# A nanobody against the strand face of HPr

A phenylalanine lies exposed on a strand of the phosphocarrier protein HPr, in a site that mixes valines with charged side chains. The binder is a nanobody modelled against this surface.

Target sequence: MLRAALLTIQTAQNIVIVQEVVVKNQAGLHTRPAAAVVKLASRFKSDFFIEMQGVVINAKSIIGVMSLAAPKGTKLTLKLDGEDADEAARQLVEFFEQGFGEQ

Starting nanobody: EVQVVESGGGLVQPGGSLRLSCAASGFSSGSYIDSIGWYRQAPGNQHERVAIIFRNGFTHYPDSVKGRFTISRDNAKNTGYLQMNSLKSEDTAVYYCATVIITPGGRVYRYWGQGTQVTVSS

Modelled complex:
């Protein structure tokens, strides 16, 4: 049974999203799209992590995202946790799906 | 039925240590714990995540506890631990464990424990 004390202490709902994306742009997740991912993620209160091949990084850190060095075709798992996680996931997934606005 | 049970809270003097445990059980065959997180809430404040550990061992801490708190997990026992050292009065809160469980079908569920009180006082 869900206990009201755990959920009603907060006015906001904590949501967890785990979703796979694929890097689609030719140049991959280089400096420009890495910075754009961090900038987009920073609009949301949710924590954001990315897992690649067993490595998990903090995706609100430009250093973290750049360390992935993910080329085109790489599968990444987006992990969002927070009150706005569902909207954050929608926008981030769409950004990945559109290749970060790059060819 | 999935159960998450915290233990190890209590009263401790400033500078002291406590070790919290978080045991998860009752999830279906083939499901696994993707992450274990510890959150705290003091009266009048929002929840603050103080530690998270993923299945692969990656951890993350906010600056407020970095260097003082260490999260670990024993995947065989489906149990997470939070070692809290150099405790300060500011660490006084109810501490909650949350587990994120992924099923064979790819569904993601989060389960919370009941909370355990940690009080740091002279």
């Amino acid at each position: 049974m869900l206990r009201a004390a755990l959920l009603t202490i907060q006015t906001a709902q904590n949501i967890v999203i785990v979703q796979e994306v694929v890097v689609k742009n030719q140049a991959g997740l280089h400096t420009r799209p890495a910075a754009a991912v961090v900038k987009l993620a920073s609009r949301f209160k949710s924590d954001f992590f990315i897992e690649m091949q067993g490595v998990v990084i903090n995706a609100k850190s430009i250093i973290g995202v750049m360390s992935l060095a993910a080329p085109k075709g790489t599968k990444l798992t987006l992990k969002l946790d927070g009150e706005d996680a569902d909207e954050a996931a929608r926008q981030l997934v769409e950004f990945f799906e559109q290749g970060f606005g790059e060819q | 039925e999935v159960q998450v049970v915290e233990s190890g809270g209590g009263l401790v003097q400033p500078g002291g240590s406590l070790r919290l445990s978080c045991a998860a059980s009752g999830f279906s065959s083939g499901s696994y714990i993707d992450s274990i997180g510890w959150y705290r809430q003091a009266p009048g404040n929002q929840h603050e995540r103080v530690a998270i550990i993923f299945r692969n061992g990656f951890t993350h801490y906010p600056d407020s506890v970095k260097g003082r708190f260490t999260i670990s997990r024993d995947n065989a026992k489906n149990t997470g631990y939070l070692q809290m050292n150099s405790l300060k009065s500011e660490d006084t809160a109810v501490y909650y464990c949350a587990t994120v469980i992924i099923t064979p079908g790819g569904r993601v569920y989060r389960y919370w424990g009941q909370g355990t009180q940690v009080t740091v006082s002279s």

Every structure here, and every effect on binding, comes from computational prediction rather than measurement. Residues are numbered sequentially along each chain, not by an antibody scheme.

That phenylalanine is target Phe49, and the binder starts with Arg49, Phe54, Phe58 and His60 around it. Binder Arg49 also forms salt bridges with target Asp47 and Asp81, while CDR3 covers target Val16 and Val18. Each mutant is made from, and compared with, the current lead, meaning the best design so far.

## Asn56 to Tyr

Changing binder Asn56 to Tyr in CDR2 gives a predicted gain. The asparagine rests against target Gly54 and hydrogen-bonds to its backbone. Tyrosine gives up the bond but keeps the contact, and binder Phe58 now reaches target Asn58. A broad ring may cover the exposed backbone of a glycine better than a small amide does. This mutant becomes the current lead.

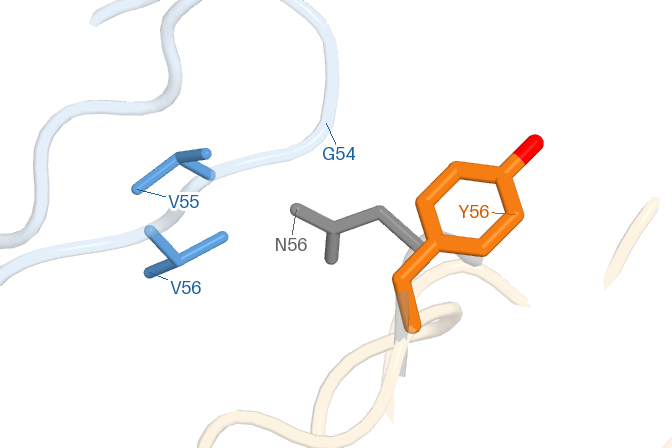
Asn56 to Tyr beside target Gly54, Val55 and Val56, with the old side chain gray, the new one orange and the target's residues blue. Here and below, any dashes link polar atoms that lie close in one sampled model; the text follows the consensus of the predictions, so the two can differ.

## Phe54 to Arg

Binder Phe54 to Arg, also in CDR2, brings a large predicted loss. The phenylalanine lies against target Phe49, Val56 and Lys79, whereas the mutant cannot be placed reliably. A flexible, charged side chain probably suits neither the hydrophobic patch nor the neighbouring lysine.

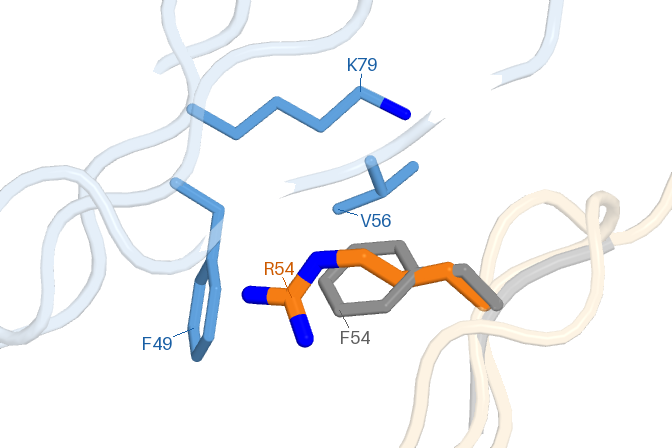
Phe54 to Arg, overlaid on the earlier pose, with target Phe49, Val56 and Lys79.

## Arg110 to Asp

In CDR3, mutating Arg110 to Asp causes a large predicted loss. The arginine touches target Val16 and pairs with target Asp81, and without it no dependable complex emerges. Aspartate would shorten the reach and set one acid against another, which is a likely explanation.

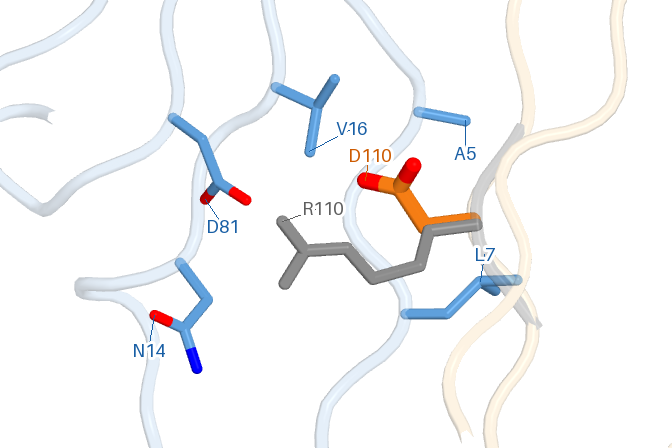
Arg110 to Asp, overlaid on the earlier pose, near target Asn14, Val16 and Asp81.

## Val108 to Ile

The predicted loss from binder Val108 to Ile is large. This CDR3 valine sits against target Val18, and adding a single carbon leaves the binding mode uncertain. Space may be tight here, though there are no trustworthy new contacts to confirm it.

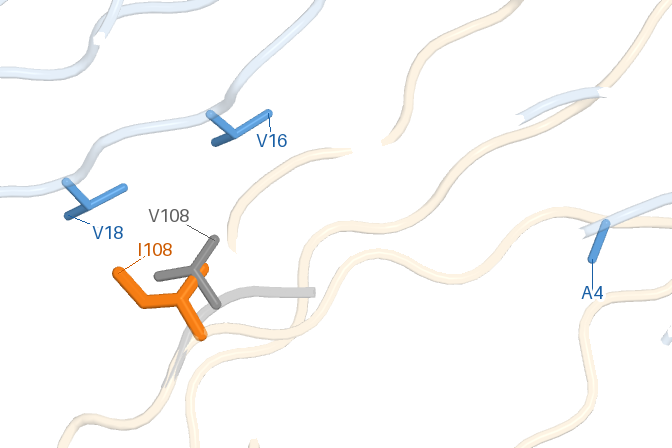
Val108 to Ile with target Ala4, Val16 and Val18.

## His60 to Trp

Taking His60 to Trp in CDR2 produces a large predicted loss. In the current lead, the histidine touches target Phe49. Tryptophan keeps that contact and adds target Asn58, but binder Phe58 loses its own contact with Asn58. The double ring may be crowding its neighbour.

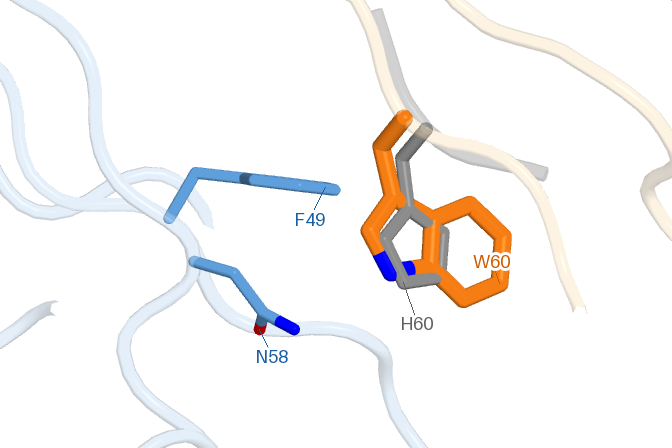
His60 to Trp beside target Phe49 and Asn58.

## Phe54 to Asn

With binder Phe54 to Asn, the prediction is a large loss. The ring that meets target Phe49, Val56 and Lys79 is gone, and the nanobody finds no convincing position. Since asparagine is neutral, charge alone seems unlikely to explain this position's sensitivity.

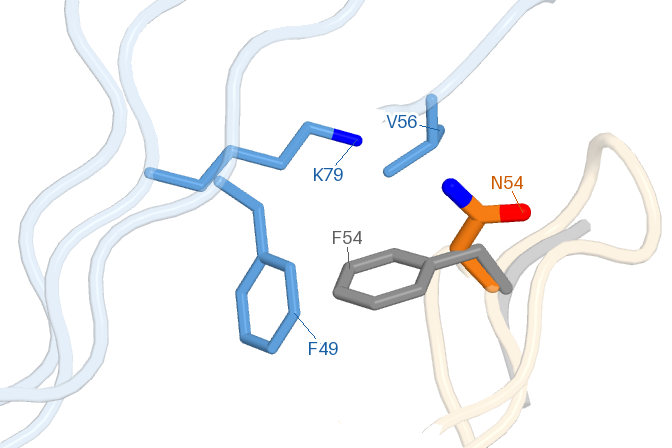
Phe54 to Asn, superposed on the earlier pose, with target Phe49, Val56 and Lys79.

## Thr103 to Pro

Mutating Thr103 to Pro in CDR3 results in a predicted loss. Neither residue touches the target consistently, yet the interface shifts. Binder Val108 and Arg110 gain backbone-to-backbone hydrogen bonds with target Val16 and Asn14, respectively, and binder Tyr109 meets target Ile15. Meanwhile, binder Tyr39 loses its hydrogen bond to target Asp81, binder Phe54 leaves target Lys79, and binder His60 leaves target Phe49. Proline may reshape the loop, tightening one side of the interface at the other's expense.

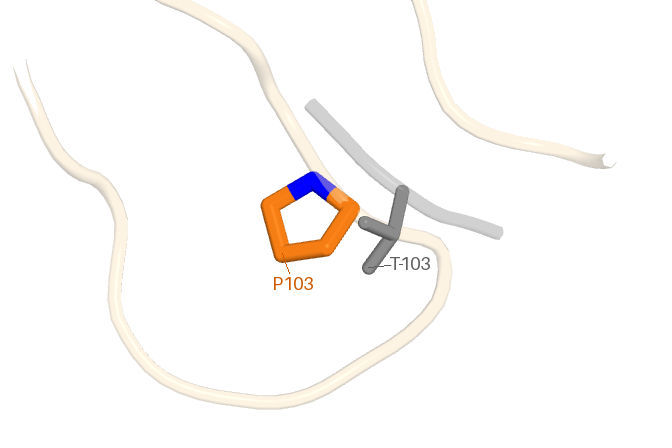
Thr103 to Pro, with no target residue near enough to draw.

## Asp34 to Lys

A large predicted loss follows Asp34 to Lys in CDR1. The aspartate sits near the like charge of target Glu51 but forms a salt bridge with target Lys79. Lysine could in principle favor the glutamate, yet the mutant has no well-defined placement. The pairing with Lys79 appears to matter more than the repulsion.

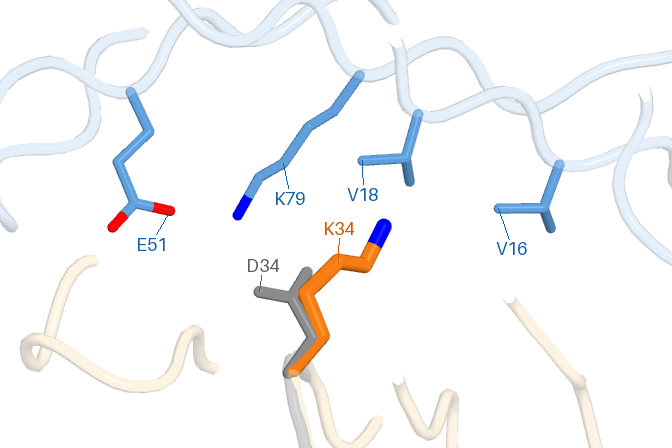
Asp34 to Lys, overlaid on the earlier pose, with target Val16, Val18, Glu51 and Lys79.

## Val108 to Phe

Binder Val108 to Phe comes out as a large predicted loss. The valine's contact with target Val18 gives way to an unresolved arrangement. Together with the isoleucine result, this suggests little room for anything bigger than valine.

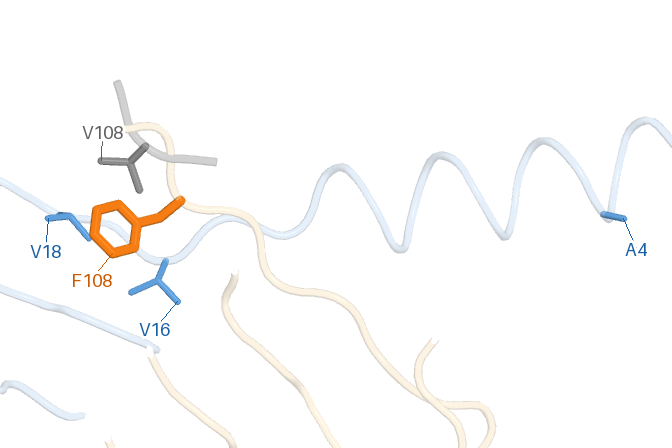
Val108 to Phe with target Ala4, Val16 and Val18.

## His60 to Leu

For binder His60 to Leu, a loss is predicted. Leucine still touches target Phe49, but binder Tyr39 loses its hydrogen bond to target Asp81, and binder Phe58 parts from target Asn58. A branched side chain may seat the nanobody less well than a compact, flat ring.

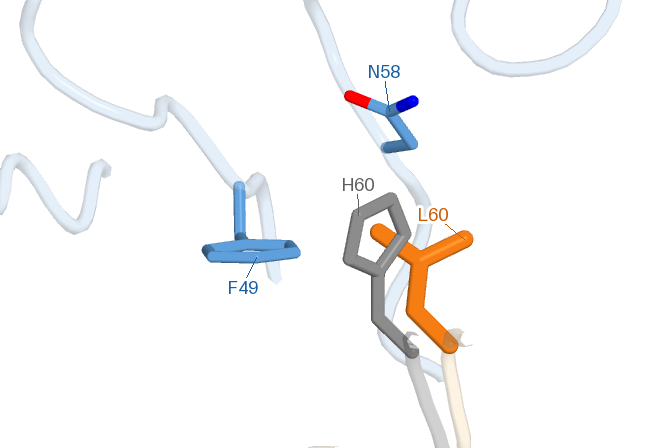
His60 to Leu beside target Phe49 and Asn58.

## Phe58 to Asp

Changing Phe58 to Asp in CDR2 yields a large predicted gain. The phenylalanine spans target Phe49, Val56, Ile57 and Asn58. Aspartate retains only Val56, but also hydrogen-bonds to its backbone. Binder His60 gains its own bond to that backbone and a contact with target Ile57. The smaller, polar residue probably lets CDR2 settle against the strand and satisfy its backbone groups. This mutant, which retains Tyr56, is now the current lead.

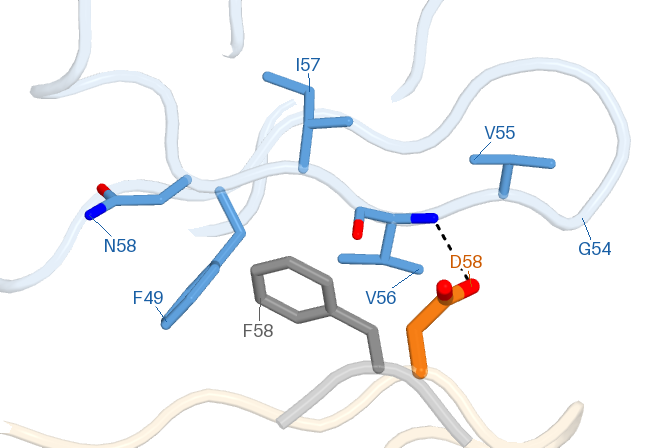
Phe58 to Asp with target Phe49 and the stretch from Gly54 to Asn58.

## Phe54 to Ile

Binder Phe54 to Ile incurs a large predicted loss. The nanobody adopts a different pose, in which isoleucine meets target Asn58 and Ser61 instead of Phe49, Val56 and Lys79. Hydrophobicity alone apparently cannot hold the original arrangement.

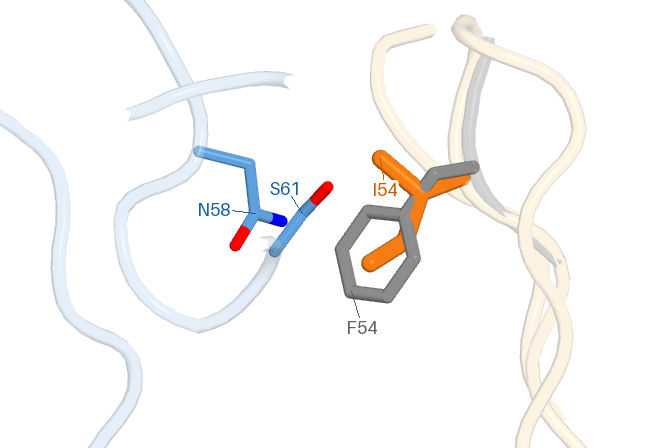
Phe54 to Ile near target Asn58 and Ser61, with the old binder overlaid on the new pose.

## Asp34 to Gln

The binder mutation Asp34 to Gln leads to a large predicted loss. A neutral amide removes both the repulsion from target Glu51 and the salt bridge to target Lys79, and no reliable pose remains. As with lysine, the simplest reading is that this position needs its negative charge.

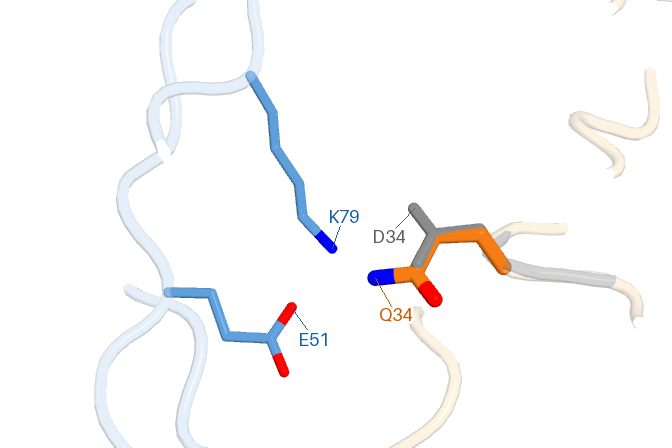
Asp34 to Gln, superposed on the earlier pose, with target Glu51 and Lys79.

## His60 to Phe

A predicted gain accompanies binder His60 to Phe. The histidine now touches target Phe49, Ile57 and Asn58 and hydrogen-bonds to the backbone of target Val56. Phenylalanine trades that bond for packing against Val56 and keeps the other three contacts. A single nonpolar ring seems to fit well, although tryptophan and leucine were tested before binder Asp58 was present, so the comparison is imperfect. The mutation is carried into the current lead.

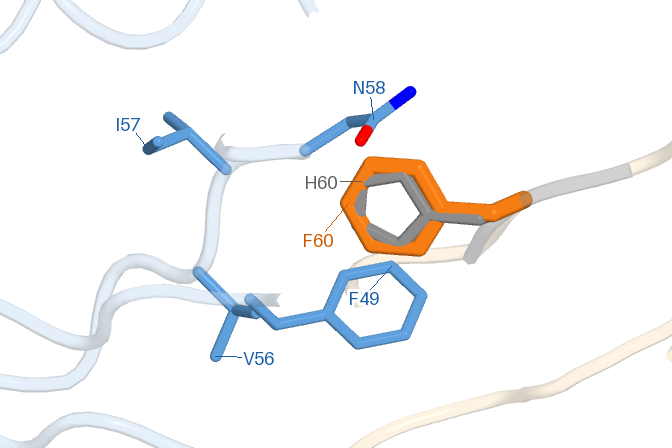
His60 to Phe with target Phe49, Val56, Ile57 and Asn58.

## Tyr56 to His

Binder Tyr56 to His leaves predicted binding essentially unchanged. Both side chains rest on target Gly54, which suggests that either flat ring can cover it. The current lead keeps its tyrosine.

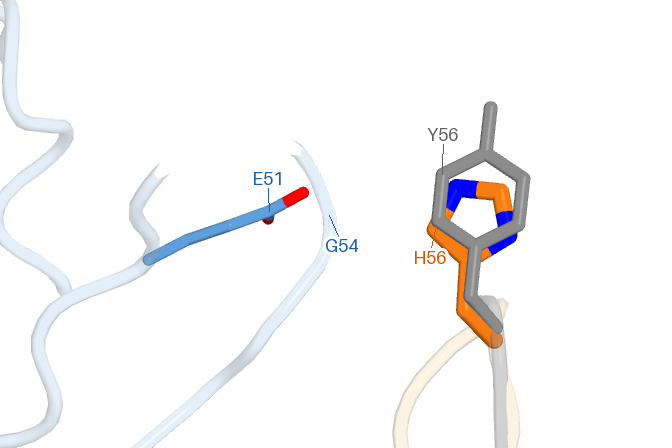
Tyr56 to His beside target Glu51 and Gly54.

## Phe54 to Leu

Mutating binder Phe54 to Leu gives a large predicted loss. No credible complex replaces the one in which the ring meets target Phe49, Val56 and Lys79. With charged, polar and aliphatic replacements all faring poorly, the aromatic shape is probably what counts.

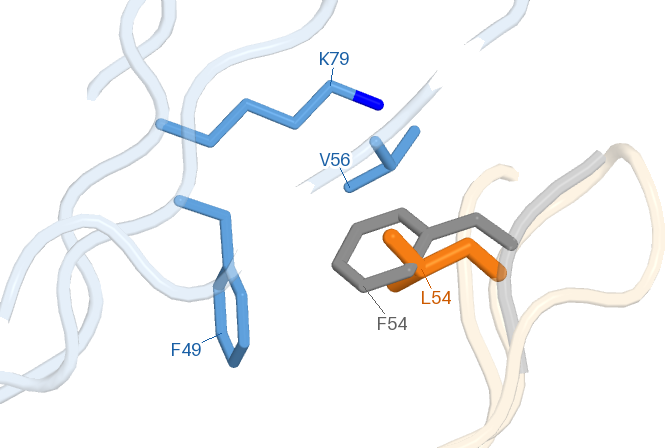
Phe54 to Leu with target Phe49, Val56 and Lys79.

## Asn56 to Tyr, Phe58 to Asp and His60 to Phe together

The best design of the series carries these three CDR2 mutations. It shows a large predicted gain over the start, and its interface is modelled with confidence.

Final nanobody: EVQVVESGGGLVQPGGSLRLSCAASGFSSGSYIDSIGWYRQAPGNQHERVAIIFRYGDTFYPDSVKGRFTISRDNAKNTGYLQMNSLKSEDTAVYYCATVIITPGGRVYRYWGQGTQVTVSS

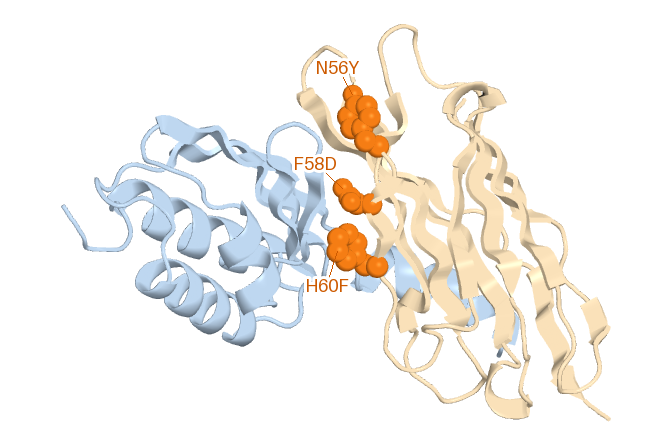
The whole final complex, with the target pale blue, the binder pale orange and the side chains that differ from the start as orange spheres.

## What HPr wants from a binder

The predictions favor phenylalanines at binder positions 54 and 60, both lying against target Phe49 and Val56. Between them, they prefer aspartate at 58, bonding to the target backbone, over a third phenylalanine. At binder position 56, tyrosine and histidine serve about equally over target Gly54.

Around this core, they favor complementary charges: binder Asp34 with target Lys79, and binder Arg110 with target Asp81. A compact valine at binder position 108 suits target Val16 and Val18. The final model also pairs framework Arg49 with target Asp47 and framework Tyr39 with target Asp81, though no mutant tests either directly.

The changes predicted to weaken binding, and so best avoided, are removing the ring at binder position 54, removing the acid at 34, reversing the charge at 110, enlarging 108, and placing proline at 103. Tryptophan and leucine at 60 are also disfavored, at least alongside binder Phe58.